Designing an antibody Fv against the phosphocarrier protein HPr

The target is HPr from Clostridiaceae: MIRKEFVIRNELGLHSRAAALFVKTTNKFMSDIFIERQDEKVNAKSIMGIMALGISKNSKITIVIDGPDEMEAIKALEKVINEDLLNL

The starting Fv, with its heavy chain (HC) and light chain (LC) each numbered sequentially: VH: EVQLVESGGGLVQPGGSLRLSCAASGFTINNDLVHWVRQAPGKGLEWVASIDVYYGTTSYADSVKGRFTISADTSKNTAYLQMNSLRAEDTAVYYCARRRFVTDPGPGVDSNPVYWGQGTLVTVSS VL: DIQMTQSPSSLSASVGDRVTITCRASQSIGYRLAWYQQKPGKAPKLLIYSAAYLISGVPSRFSGSRSGTDFTLTISSLQPEDFATYYCQQENLISYTWTFGQGTKVEIK

Predicted starting complex, target first:
């Protein structure tokens, strides 16, 4: 099981088209993926769940991944958060 | 090497209290889950409690809620199970188990997600 | 609450036999199922995690599979050291709680 902290640096945070790209990425994987924020756990494959958290620029979030493709999932999420979201 | 050692088991009367310890070595518990699991003589495994040491959040089986308290002291690298209002049905071997989180997965990282202690016997009888 | 129904409760087998143990979840748990082996007087030993991932050092005669909410542990050719009790275990990722199956005792015939 993977638990890793990220800082969200893109202007939109995890809203609008940024949330859509993030959720599209998480849905590629068989592993369960959750966002932990202030002890709340939200299914990171749910667009409604992600947007309800109100994740803005400079927010710290923790991502938990558990499943057979968790290693591939964390690499893809690192790329999305640190690269792809910044280039929207 | 990773090691968990339970201690504090023994004989106690019904209604009594015991405190179990789970001392960790070879890793720090700061970012782990610690579980307590018990096994009554000749019976199966029963999950008892867990603590997420990073957040300090706890969970309990219905059979022990209100009587047992799980905690951790990161300065001593030790988890605890405070057992109050003990009953005969609490008689069991108590194991602690570490559920690992990985923050930087990579080649050659130990893949064992769970480590167990050897257990400590708790006997509740009059 | 998620219940894990493990079957059979016991079985008798000979060395070399193919052994199959099943676990059914009361609802979808994805791949969040582990298999343990326990010998008398010893702590449980993790064999398989995420339904099918063999732990390093566990013999390849052990395998796990999933079909929906049905999970199977298979021992392709039973060895003398495999006579033990086996447990399935589910982990809830929201509450970090565990649920064990009732166990399957594998005995020598």

All structures and binding effects here are model predictions, and experiments might show something different.

1. What happens when HC R99Y is made in CDR-H3? Predicted affinity falls sharply, and the candidate cannot be placed on the target with confidence. In the starting design, HC Arg99 lies against target Met1 and forms a salt bridge with target Asp66. Tyrosine offers bulk but no positive charge, so it probably leaves that aspartate without its partner. The starting design remains the baseline.

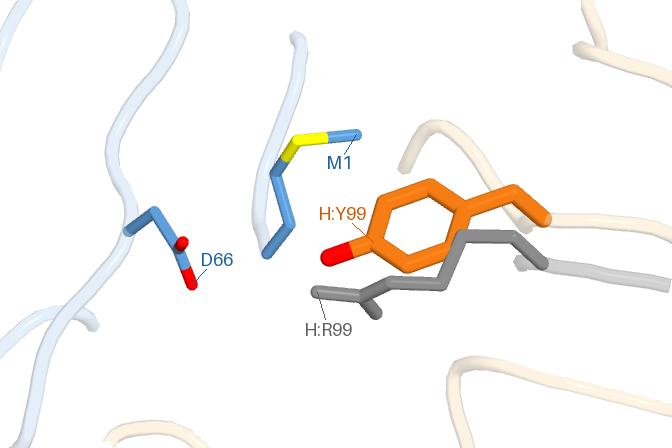
HC R99Y is shown with target Met1 and Asp66, with the old side chain gray, the new one orange and target residues blue. Throughout, dashed lines are the polar contacts of just the one model drawn; the description keeps to bonds found in a majority of the models.

2. How does HC Y55D/LC R32K fare? It is predicted to bind far worse, with no reliable pose, and is dropped. HC Tyr55 in CDR-H2 rests on target Arg3 and Glu36 and hydrogen-bonds to the latter, while LC Arg32 in CDR-L1 pairs with target Asp32. Aspartate would replace the ring with a negative charge near Glu36, and lysine keeps arginine's charge but lacks its broad guanidinium group. Either could contribute.

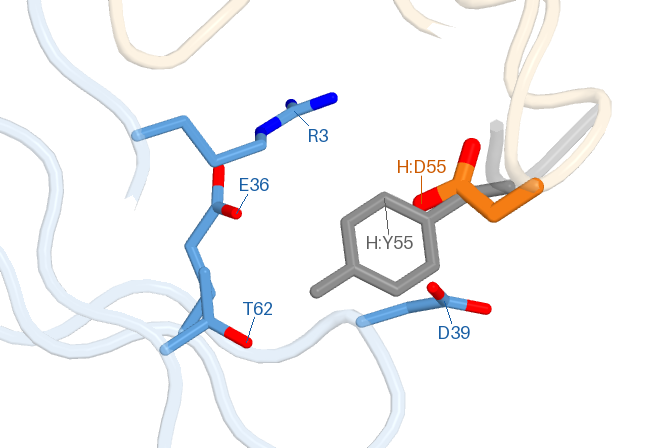
HC Y55D is laid onto the earlier design's pose, with target Arg3, Glu36, Asp39 and Thr62.

3. What is the effect of HC F101Y/LC L93N? The modelled interaction gets much weaker and its geometry becomes uncertain, so the baseline stands. HC Phe101 in CDR-H3 contacts target Met1 and Arg3, and LC Leu93 in CDR-L3 contacts target Met1, Asp32, Phe34 and Asp66. Both substitutions put polar groups where nonpolar side chains were packing, a plausible cost that cannot be divided between them.

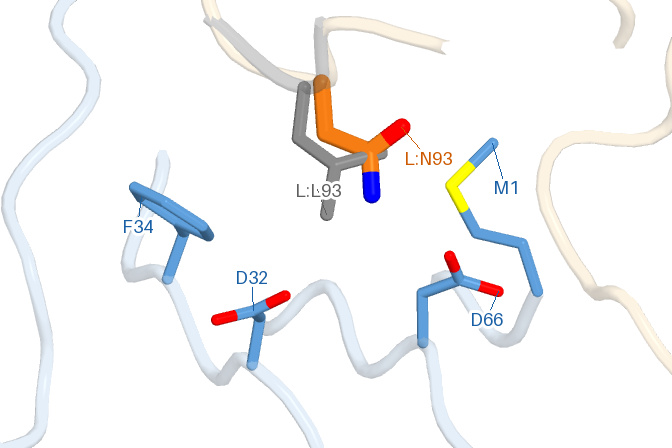
LC L93N is laid onto the earlier design's pose, with target Met1, Asp32, Phe34 and Asp66.

4. And HC F101L/LC S50T? Predicted affinity is much lower, no dependable pose emerges, and neither is kept. Leucine preserves the nonpolar character of HC Phe101 but not the flat ring that meets target Met1 and Arg3. LC Ser50 in CDR-L2 only grazes target Gly67 and Pro68. The lost ring seems the likelier cause, though threonine's extra methyl group cannot be ruled out.

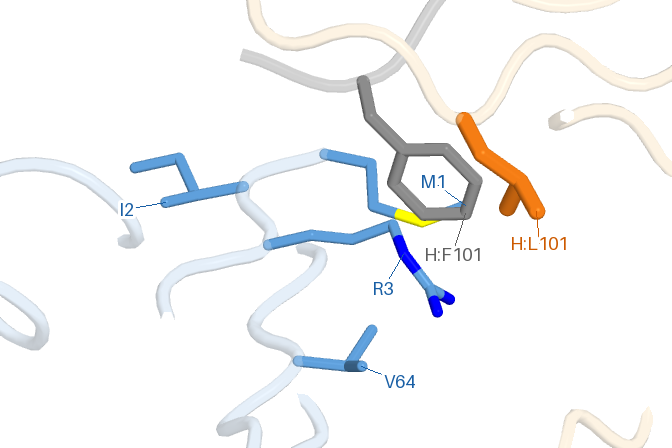
HC F101L appears with target Met1, Ile2, Arg3 and Val64.

5. What does LC Y31H do in CDR-L1? It is predicted to be tolerated, with about the same affinity. LC Tyr31 lies against target Met30 and Pro68, whereas the smaller histidine makes no lasting contact. The salt bridge from HC Asp104 to target Lys4 also disappears, as does the packing of HC Pro105 on target Ile2. The contacts do not explain why these losses cost so little. With nothing gained, the baseline keeps tyrosine.

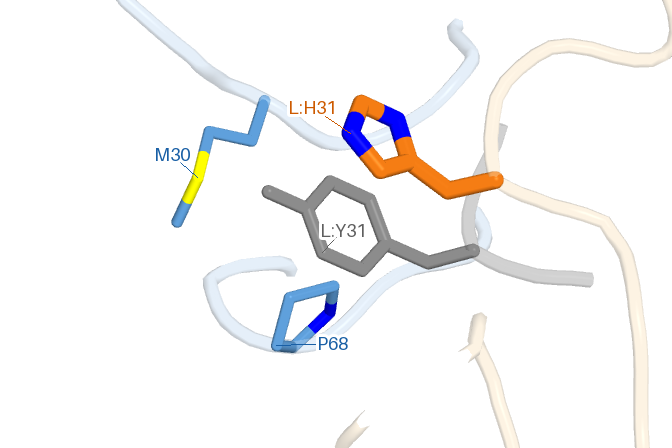
LC Y31H appears with target Met30 and Pro68.

6. Where does HC G106T/N112H, a pair in CDR-H3, lead? The candidate is predicted to bind better and becomes the baseline. HC Thr106 merely brushes target Met71, as glycine did, and HC His112 lightly touches target Met1 and Asp66 where asparagine had no stable contact. Nearby, HC Thr103 gains a hydrogen bond to the backbone of target Arg3 and packs against target Lys4, although HC Asp104 approaches the like-charged target Glu78. The pair may settle the loop against the target's first strand, but neither substitution can be credited alone.

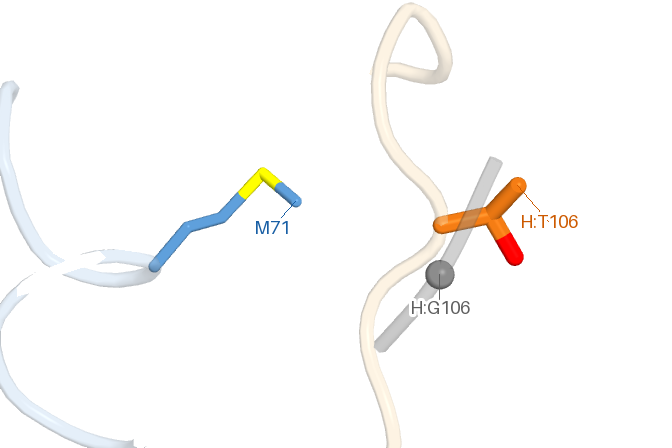
HC G106T appears with target Met71.

7. How does the design respond to HC P113A, also in CDR-H3? Predicted affinity rises, and the substitution is carried forward. Neither proline nor alanine makes steady contact with the target here. The neighboring HC His112, however, now packs against target Gly67 and Glu70, while LC Ser50 loses its contact with Gly67. Removing proline's backbone constraint may let the loop position the histidine better.

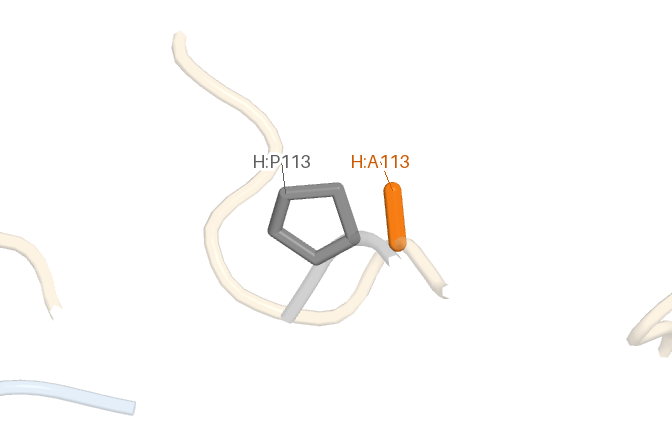
HC P113A is shown with no target residue close enough to be drawn.

8. What comes of HC Y55H/F101S? The modelled interaction gets weaker, and the pair is discarded. HC His55 only skims target Arg3 and Glu36, losing tyrosine's hydrogen bond. HC Ser101 hydrogen-bonds to Arg3 but gives up phenylalanine's packing on target Met1, Arg3 and Val64, and LC Ser50 slips off target Pro68. New hydrogen bonds from the HC Asn31 backbone to Arg3 and from HC Tyr54 to target Glu5, plus HC Leu33 packing on Met1, apparently cannot make up for two large rings.

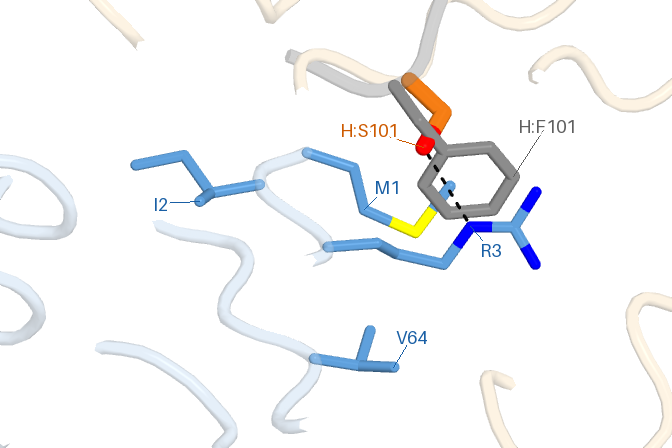
HC F101S appears with target Met1, Ile2, Arg3 and Val64.

9. What about HC H112R/LC L93F? This candidate is predicted to bind worse and is not adopted. HC Arg112 forms a salt bridge with target Glu70 and hydrogen-bonds to the backbone of target Gly67 and Pro68. LC Phe93 keeps leucine's contacts with target Asp32 and Phe34, adding target Asp66 and a backbone hydrogen bond to target Lys41. HC Asn31 and Leu33 also gain contacts, while LC Tyr96 leaves target Met1. These mostly favorable-looking changes do not explain the decline.

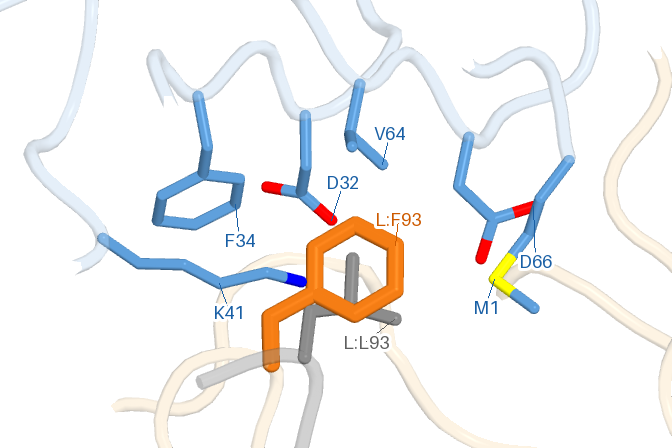
LC L93F appears with target Met1, Asp32, Phe34, Lys41, Val64 and Asp66.

10. How does LC L93E perform alone? It is predicted to be severely damaging, with no trustworthy pose, so leucine stays. LC Leu93 rests on target Asp32 and Phe34, with target Asp66 nearby. Glutamate would trade that nonpolar packing for a negative charge beside two aspartates, making repulsion a likely part of the loss.

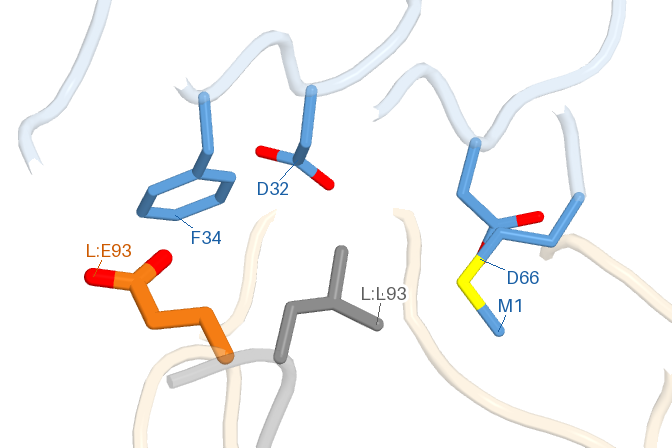
LC L93E is laid onto the earlier design's pose, with target Met1, Asp32, Phe34 and Asp66.

11. What follows from LC S50G/Y53W in CDR-L2? Predicted affinity is lower, and the baseline is unchanged. LC Ser50 and Tyr53 both sit against target Pro68. Tryptophan maintains that contact without finding another partner, and glycine loses it. The missing serine contact or a looser loop could be responsible, but so could the bulkier ring.

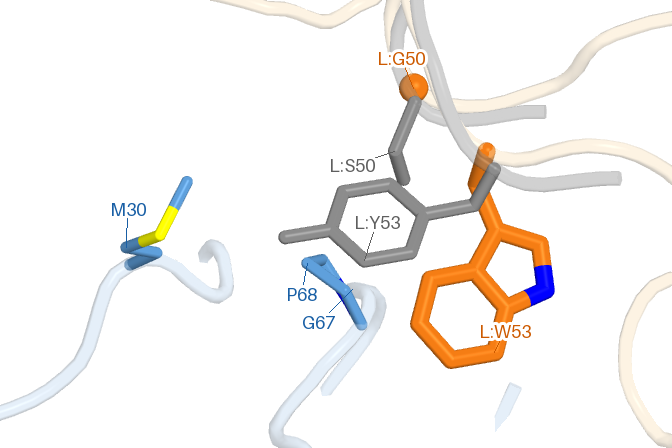
LC S50G/Y53W appears with target Met30, Gly67 and Pro68.

12. What if HC Y55D/LC S50G are combined? Predicted affinity drops steeply, the pose is unresolved, and both are set aside. The pair removes the ring that HC Tyr55 lays on target Arg3 and Glu36, along with the side chain that LC Ser50 presents to target Pro68. Since candidate 11 carries LC Gly50 with a smaller loss, and candidate 2 shares HC Asp55 and a large one, an acid near Glu36 is the stronger suspect.

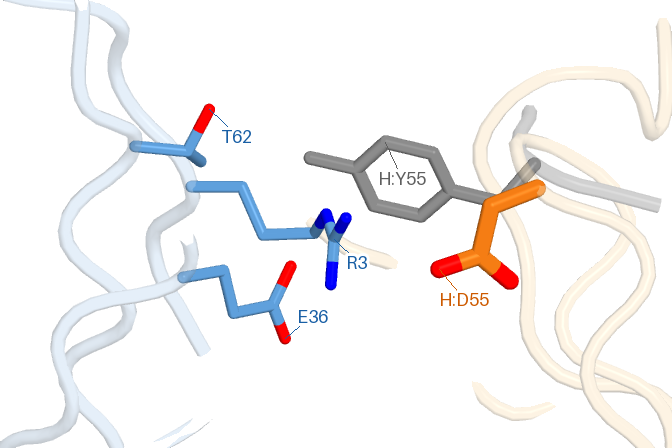
HC Y55D appears with target Arg3, Glu36 and Thr62.

13. What does LC R32N change? The modelled interaction becomes far weaker, and the complex has no convincing arrangement. LC Arg32 both packs against target Asp32 and forms a salt bridge with it. Asparagine is shorter and neutral, so the loss suggests that reach and positive charge matter here. Arginine is retained.

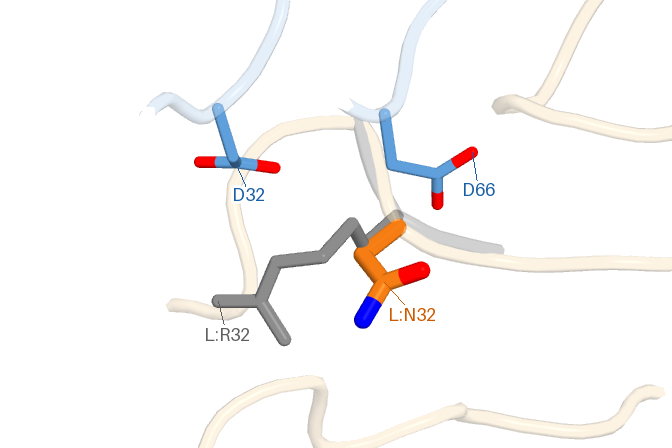
LC R32N is laid onto the earlier design's pose, with target Asp32 and Asp66.

14. How does HC F101W compare with the baseline? It is predicted to bind worse, so phenylalanine stays. Tryptophan still meets target Met1 and Arg3 but loses target Val64. HC Leu33 gains packing on Met1, while HC Tyr55 stops packing on target Glu36. Together with the tyrosine, leucine and serine candidates, each of which carries a second substitution, this suggests a site suited to phenylalanine's particular size and shape.

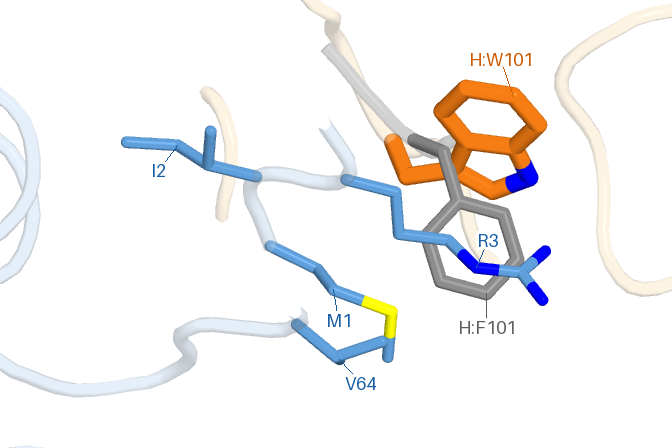
HC F101W appears with target Met1, Ile2, Arg3 and Val64.

15. What results from HC Y55W/LC I94Y? The pair is predicted to be advantageous and enters the baseline. HC Trp55 preserves the hydrogen bond to target Glu36 and spreads over target Glu36, Arg37 and Gln38. It leaves target Arg3, which HC Tyr54 now covers. LC Tyr94 in CDR-L3 packs on target Phe34 as isoleucine did, but loses the backbone hydrogen bond to target Lys41, and LC Tyr96 stops packing on that lysine. Broader aromatic coverage may explain the gain, though neither substitution is tested alone.

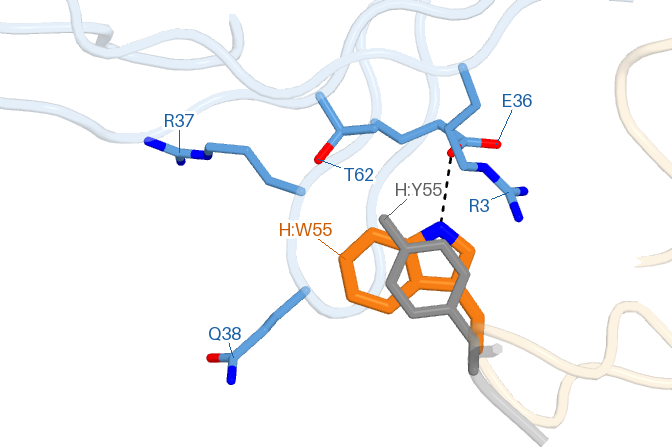
HC Y55W appears with target Arg3, Glu36, Arg37, Gln38 and Thr62.

16. How does HC D52E/R99Y turn out? Predicted affinity falls a long way, no pose can be trusted, and the baseline holds. HC Asp52 in CDR-H2 forms a salt bridge with target Arg3 while lying close to the like-charged target Glu36, so a longer acid might be awkward. But R99Y, which removes the salt bridge to target Asp66, causes a large loss alone in candidate 1, leaving the effect of D52E unknown.

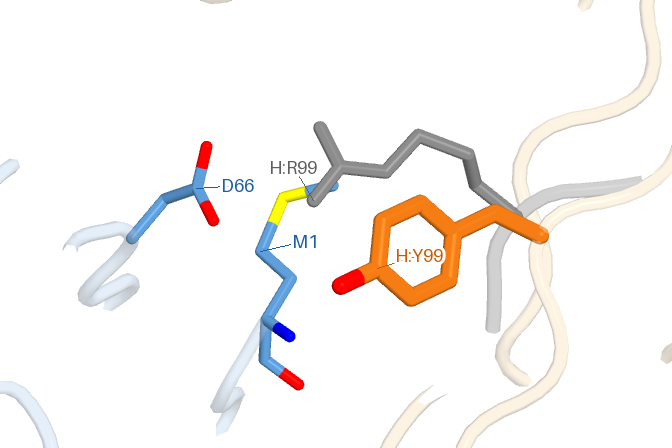
HC R99Y is laid onto the earlier design's pose, with target Met1 and Asp66.

17. What is the outcome of HC L33F in CDR-H1? The modelled interaction gets weaker, and leucine is kept. HC Leu33 packs against target Met1, whereas phenylalanine makes only glancing contact despite its greater size. The rigid ring probably fits this space less well than a branched aliphatic side chain.

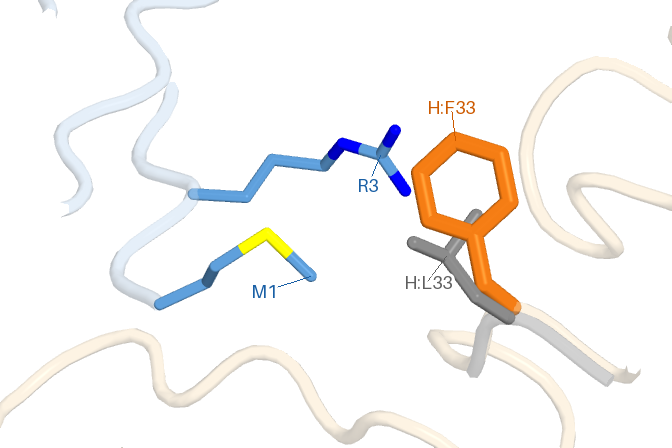
HC L33F appears with target Met1 and Arg3.

The best design overall is candidate 15, carrying HC Y55W/G106T/N112H/P113A and LC I94Y. It has a confidently modelled interface and is predicted to bind far better than the starting design.

Its sequence is: VH: EVQLVESGGGLVQPGGSLRLSCAASGFTINNDLVHWVRQAPGKGLEWVASIDVYWGTTSYADSVKGRFTISADTSKNTAYLQMNSLRAEDTAVYYCARRRFVTDPTPGVDSHAVYWGQGTLVTVSS VL: DIQMTQSPSSLSASVGDRVTITCRASQSIGYRLAWYQQKPGKAPKLLIYSAAYLISGVPSRFSGSRSGTDFTLTISSLQPEDFATYYCQQENLYSYTWTFGQGTKVEIK

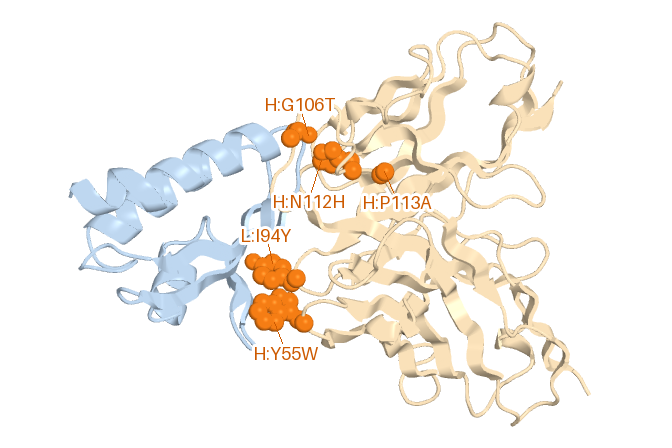
The whole final complex shows the target in pale blue, the binder in pale orange and the side chains that differ from the start as orange spheres.

What, then, does this target want from a binder? The predictions favor arginines at HC 99 and LC 32, paired with target Asp66 and Asp32. Around target Met1 and Arg3, they favor phenylalanine at HC 101 and leucine at HC 33. On target Phe34 they favor leucine at LC 93, and the best design adds LC Tyr94 there, together with a large hydrogen-bonding ring, HC Trp55, at target Glu36.

The modelled interface also uses backbone hydrogen bonds from HC Val102 to target Met1 and Arg3, salt bridges from HC Asp52 and Asp104 to target Arg3 and Lys4, and LC Ser50 and Tyr53 against target Pro68. Within CDR-H3, the predictions favor Thr106 and His112 as a pair, and alanine over proline at 113, even though that residue makes no steady contact itself.

They argue against neutralizing either arginine, placing acids at LC 93 or probably HC 55, and enlarging the side chains at HC 33 and 101. Extra bulk or extra contacts alone do not ensure higher predicted affinity.